Designing a minibinder against PTS fructose transporter subunit IIA

The target is PTS fructose transporter subunit IIA from Gammaproteobacteria.

Target sequence: MNIASLLSPKSVLCKHSSSSKKRLLEDMAEYICKQYTELDSNTVFRALISREKLGSTSIGNGIAIPHCRIPQCNKTIGMLVTLDQGIEFNAIDNQNVDIIFTLLVPEGANDKHLQTLACIAETLSNDVILNNIRHAQQSEELLQVLQ

Starting binder sequence: MKFLKLKFKVEGEDFIAFFAAESKKNRPIVALYSPDGTYFAPIERLSEDKFRVKIKFNGKLYEVEVENPEEVD

The predicted pose of the binder on its target:
Amino acid sequence: MNIASLLSPKSVLCKHSSSSKKRLLEDMAEYICKQYTELDSNTVFRALISREKLGSTSIGNGIAIPHCRIPQCNKTIGMLVTLDQGIEFNAIDNQNVDIIFTLLVPEGANDKHLQTLACIAETLSNDVILNNIRHAQQSEELLQVLQ
Amino acid sequence: MKFLKLKFKVEGEDFIAFFAAESKKNRPIVALYSPDGTYFAPIERLSEDKFRVKIKFNGKLYEVEVENPEEVD
């Protein structure tokens, strides 16, 4: 699978400003729910925060993959954000995070869910892709890196 | 993309891990299912069919050696 298939032009945000993990996840929930009006922003935010409390979703190298199960989701939804300045994310390598790929999944998606997360992690672990992501200056350019 | 699927137990609970079959890294990052939820964890390749996974479960750190992954699409 290509992880760009999880994104649309309206689910990519380049050089966003945020001061903390909690604020970032709140902003992402609000942004997603503007595009997917069947979802409730508070529900998405609480689910993302609850998942983070189990342990950081950072995979190192400035990358995090927040994710949660959302009952109202009828399909898997991705959102990619890059930050103008990295933030603390309790990462295993103690690096600030500046690349965030958020994944919302429907209930009952088991092995497919794990395969999707593994695919995102492998794709974002590619140094060429990471370099291109970090050099993107606009959301359109950022989406094109993955296409 | 092809994945390697590993199944193992920690404290009698079932865990499933997926990672890219073609990862060139010695320590790729796996997506891991546990009873508590989905996590990311480092995995170390020990040989062609043997791996070591470092996980945190119930406040404890485990190193689990797992073998014979299933290759999946």

All structures here are predicted, and every binding outcome is computed from them rather than measured.

Variant 1. What does F19I, in the binder's second strand, do?

Prediction: Binding is essentially unchanged, so the starting design remains the parent. F19 only grazes target A118, and isoleucine makes no consistent contact, suggesting that this position contributes little.

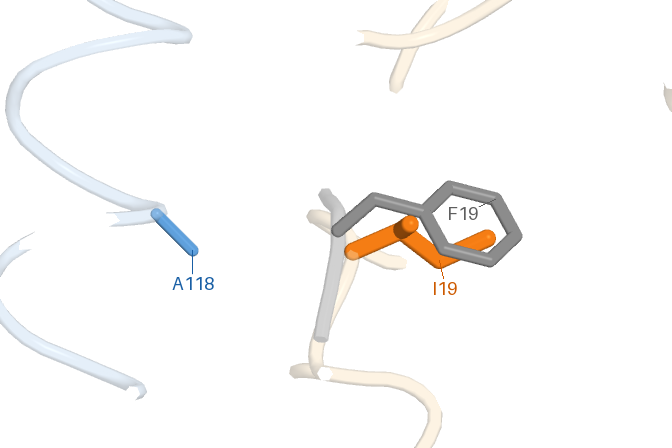
F19I beside target A118, with the old side chain in gray, the new one in orange and target residues in blue. Only one of the repeated predictions is pictured each time, with dashes for its possible hydrogen bonds; the text counts only contacts that most of the models share.

Variant 2. How does the neighboring mutation F18G fare?

Prediction: The modelled interface deteriorates, and the parent stays. F18 lies against target D111, L114 and Q115, whereas glycine only brushes L114 and A118. Binder T38 also loses L114. Removing the side chain probably leaves this helical surface poorly covered.

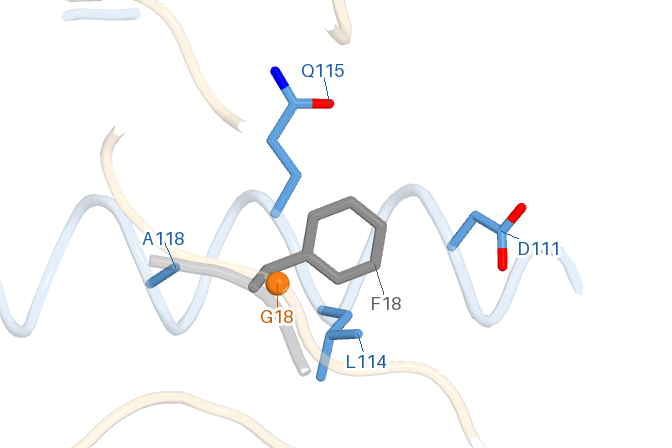
F18G with target D111, L114, Q115 and A118.

Variant 3. What follows from A31S in the third strand?

Prediction: Binding is about the same, and the mutation is not kept. Serine preserves alanine's contacts with target L114, L117 and A118 and adds a hydrogen bond to the L114 backbone. That bond may merely offset the cost of burying a hydroxyl.

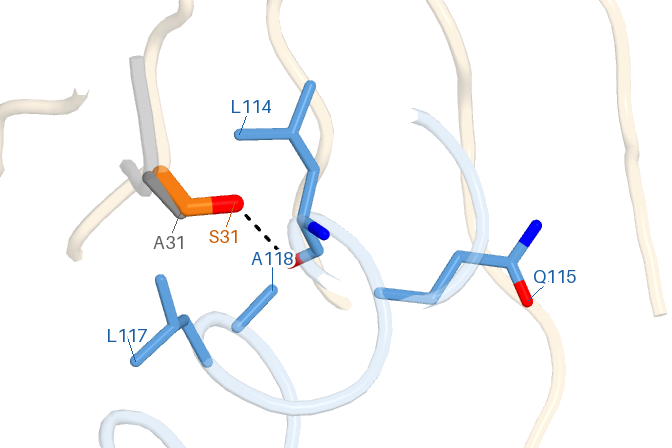
A31S with target L114, L117 and A118.

Variant 4. How does the binder respond to Y33I, in the same strand?

Prediction: The modelled interaction gets weaker, so tyrosine stays. Both side chains touch target L114, and the contacts alone do not explain the difference.

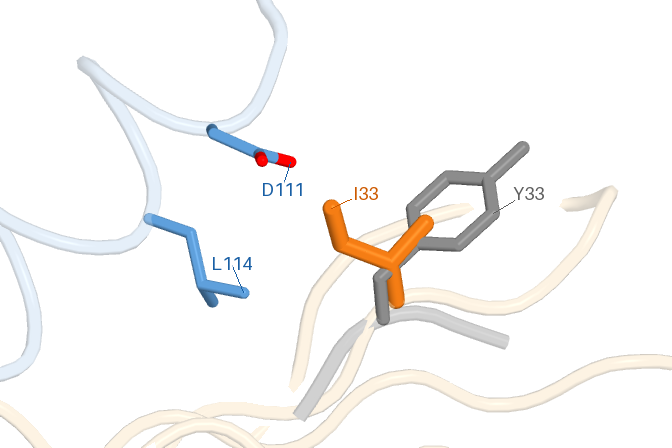
Y33I with target D111 and L114.

Variant 5. What is the effect of T38R in the fourth strand?

Prediction: T38R is computed to be unfavorable and is dropped. T38 forms backbone hydrogen bonds to target R51 and H67 and rests against H67, L114 and L117. Arginine keeps only the R51 bond and touches target L54. The binder shifts, its I29 losing target I59 and its A31 and F40 losing L117. A long, charged side chain apparently fits poorly here.

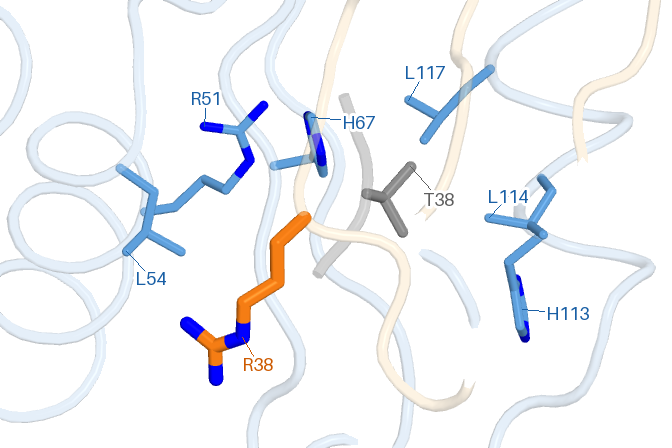
T38R with target R51, L54, H67, L114 and L117.

Variant 6. What happens with F40S, further along that strand?

Prediction: Binding is greatly reduced, and the parent is retained. F40 nestles among target I59, I65, H67, L117 and A121, a largely hydrophobic patch. With small, polar serine, the binder cannot be placed reliably, suggesting that the ring serves as an anchor.

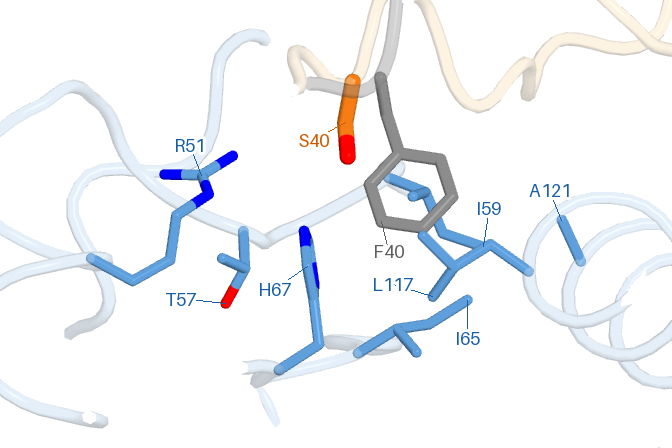
F40S with target I59, I65, H67, L117 and A121.

Variant 7. And F40Q?

Prediction: Glutamine is expected to weaken binding and is not adopted. Of phenylalanine's target partners, only I59 remains. Glutamine reaches further than serine, but its polar amide is probably a poor match for the patch.

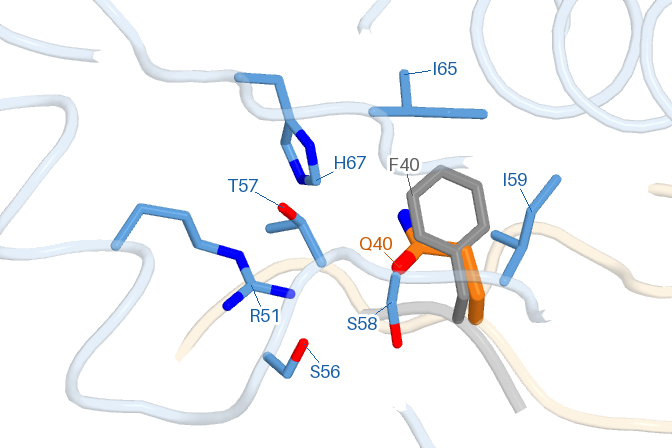
F40Q with target I59, I65 and H67.

Variant 8. What does A31M do in the third strand?

Prediction: The modelled interface deteriorates sharply, so alanine stays. Methionine still meets target L114 and L117 but loses A118, while binder T38 gains a hydrogen bond to H67 and loses L117. Since serine is tolerated, the likely problem is bulk in a tight space.

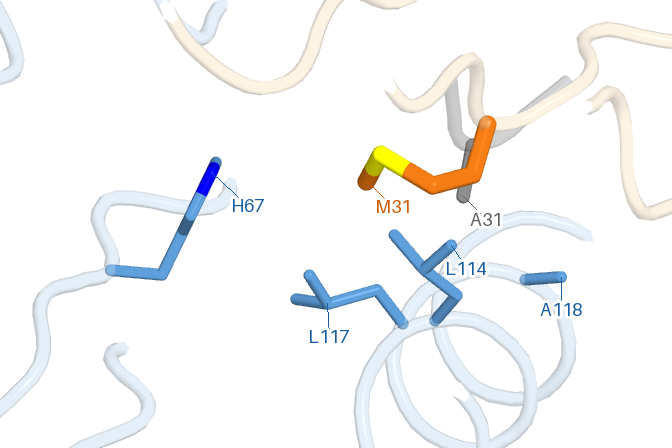
A31M with target H67, L114, L117 and A118.

Variant 9. How does Y39H, in the fourth strand, compare with the parent?

Prediction: Binding is improved, and this variant becomes the parent. Tyrosine hardly reaches target R51, whereas histidine hydrogen-bonds to it and contacts L54. An unprotonated ring nitrogen can accept a hydrogen bond from arginine, which plausibly outweighs binder T38 losing target L114.

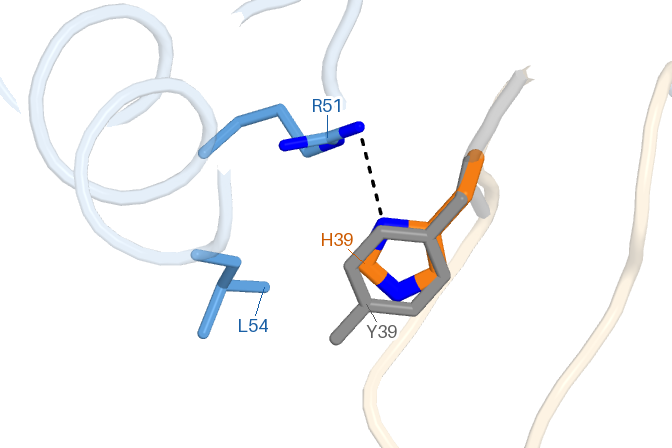
Y39H with target R51 and L54.

Variant 10. With H39 in place, what does F40M do?

Prediction: Binding is roughly unchanged, and phenylalanine is kept. Methionine trades the ring's contacts for target T57. Binder F3 loses C119 and binder A31 loses L114 and A118, but binder T38 gains hydrogen bonds to R51 and H67. These may compensate, so the tie need not mean that methionine fills the same patch.

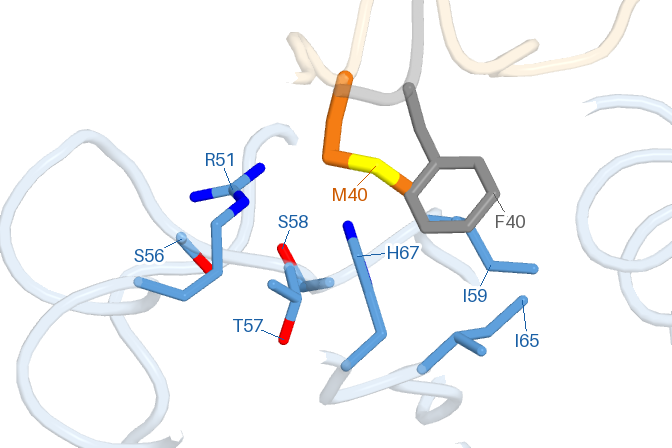
F40M with target T57, I59, I65 and H67.

Variant 11. What comes of L32R in the third strand?

Prediction: The modelled interaction weakens, and the parent stands. L32 only skims target L114, and arginine has no stable partner on the target. Binder T38 regains L114, but binder K25 loses S125 and binder I29 loses I59. The effect seems indirect, perhaps acting through the binder's own packing.

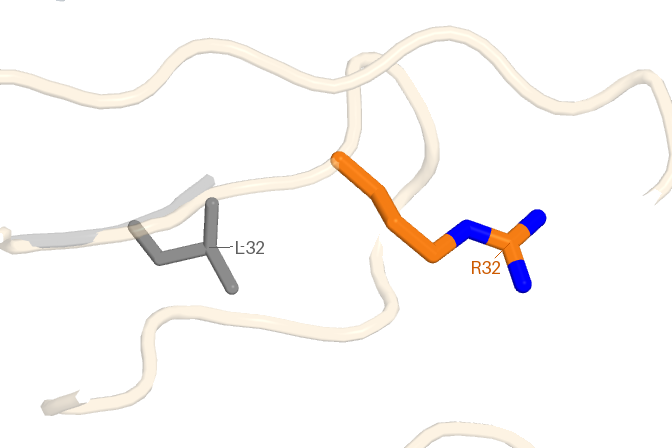
L32R, with the old binder overlaid on the new pose and no target residue near enough to draw.

Variant 12. How does K5Y, in the first strand, turn out?

Prediction: K5Y is computed to be unfavorable, so lysine stays. K5 forms a salt bridge with target D111, which uncharged tyrosine scarcely contacts. Losing the charge pair is the likely cost.

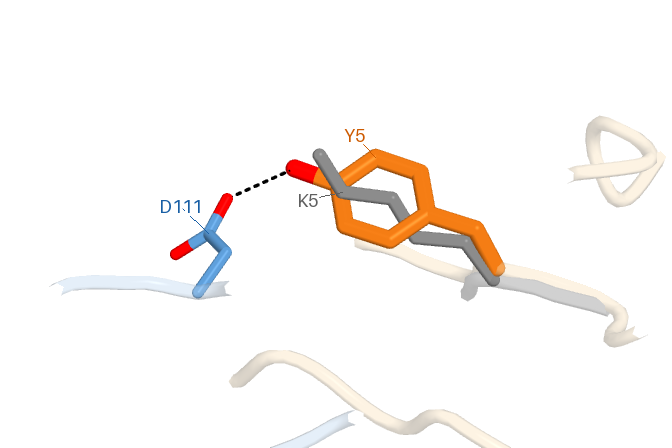
K5Y with target D111.

Variant 13. What about F40L in the fourth strand?

Prediction: Binding is reduced, and the mutation is set aside. Leucine touches target T57 and H67 but misses I59, I65, L117 and A121. Binder A31 loses L114 and A118, and binder T38 loses its backbone hydrogen bond to H67. Hydrophobicity alone appears insufficient at this position.

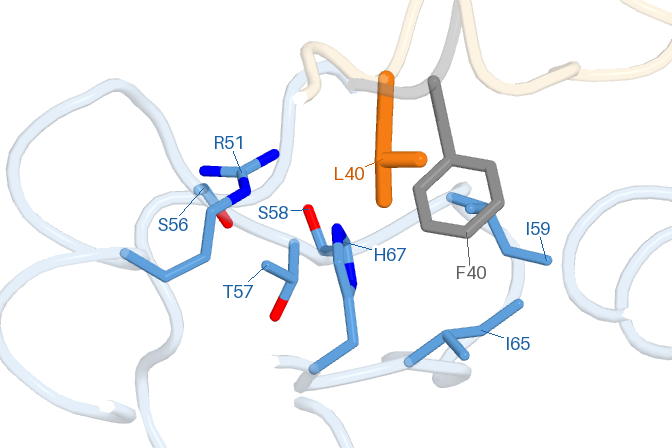
F40L with target T57, I59, I65 and H67.

Variant 14. What does H39A do next door?

Prediction: The modelled interface gets worse, so H39 remains. Alanine gives up the hydrogen bond to target R51 and the contact with L54, only grazing R51 and H67. This supports the idea that histidine helps through its own contacts, beyond simply being smaller than tyrosine.

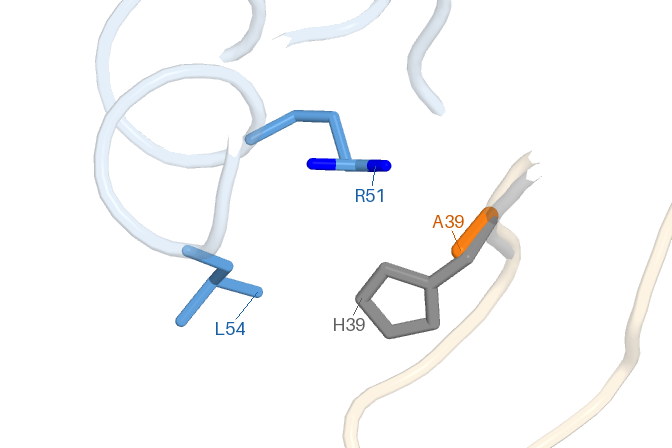
H39A with target R51 and L54.

Variant 15. What is the result of Y33L in the third strand?

Prediction: Y33L is expected to strengthen binding and joins H39 in the new parent. Leucine contacts target L114, just as tyrosine and isoleucine do, so the contacts do not account for the gain. Branching further from the backbone may suit the site, although isoleucine was tried in an earlier parent.

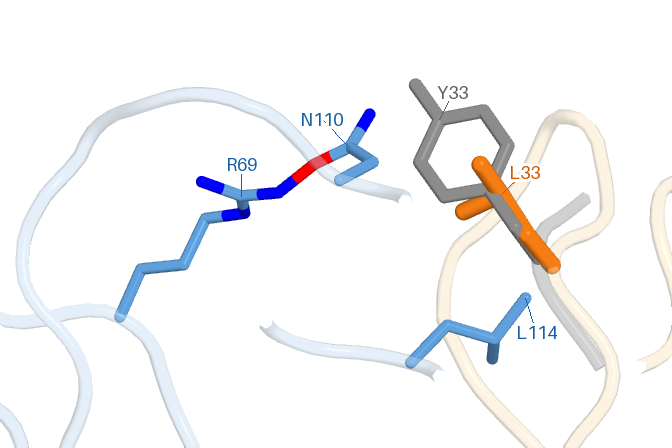
Y33L with target R69, N110 and L114.

Variant 16. How does F18I fare in the second strand?

Prediction: The modelled interaction gets stronger, and I18 is carried forward with L33 and H39. Isoleucine keeps target L114 and Q115 and exchanges D111 for A118, though binder D73 loses a backbone hydrogen bond to Q115. Unlike glycine, it still covers the helix, and it may fit the nonpolar surface better than phenylalanine.

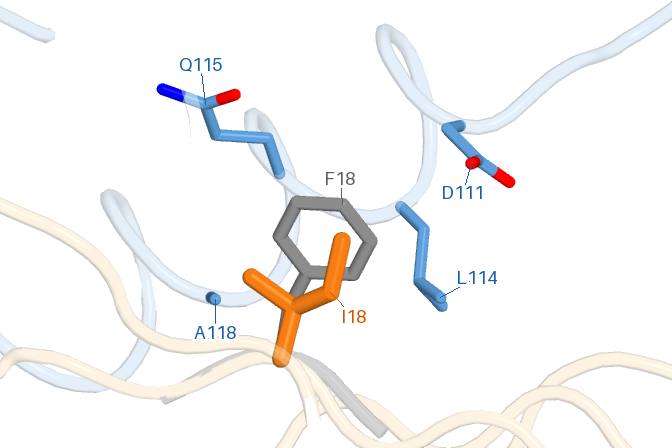
F18I with target D111, L114, Q115 and A118.

Variant 17. What does L32Q do in the third strand?

Prediction: Binding is much reduced, and the parent is kept. Glutamine lacks even leucine's marginal contact with target L114. Binder I18 loses A118, H39 loses its bond to R51, and F40 swaps A121 for T57, although binder D73 regains its bond to Q115. As with arginine, a polar replacement may disturb how the binder's sheet is supported.

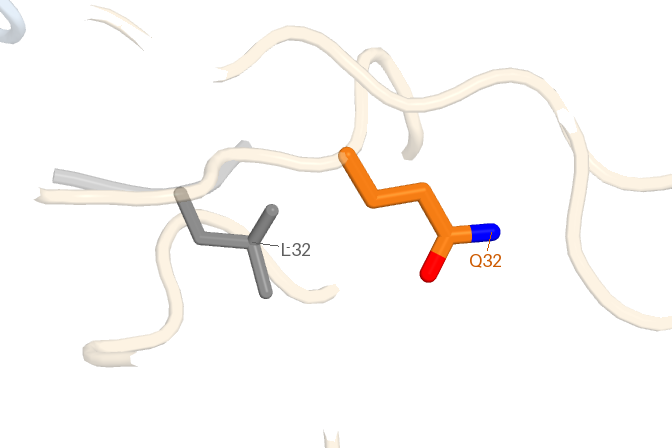
L32Q, with the old binder overlaid on the new pose and no target residue close enough to show.

The best design combines F18I, Y33L and Y39H. Its predicted binding is greatly improved over the start, and its interface is modelled with confidence.

Final binder sequence: MKFLKLKFKVEGEDFIAIFAAESKKNRPIVALLSPDGTHFAPIERLSEDKFRVKIKFNGKLYEVEVENPEEVD

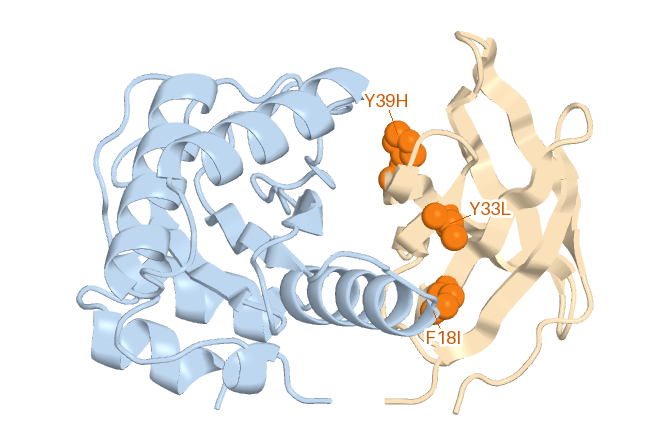
The final complex, with the target in pale blue, the binder in pale orange and the F18I, Y33L and Y39H side chains as orange spheres.

The predictions favor a binder sheet that covers the target helix around L114, L117 and A118 with closely fitting side chains: isoleucine at binder position 18, leucine at 33, and a small residue, alanine or serine, at 31. Binder F40 best covers the patch formed by target I59, I65, H67, L117 and A121, while methionine ties with it through different contacts.

Among polar interactions, the models favor binder K5 opposite target D111, H39 hydrogen-bonded to target R51, and T38 making backbone hydrogen bonds to target R51 and H67. In the final model, binder S23 also bonds to target E122 and binder K25 to S125 and D127, though neither position was varied.

The predictions argue against glycine at binder position 18, bulk at 31, isoleucine at 33, arginine at 38, alanine at 39, serine, glutamine or leucine at 40, and losing the charge at 5. They also favor keeping L32 over polar replacements, even though it makes almost no contact with the target.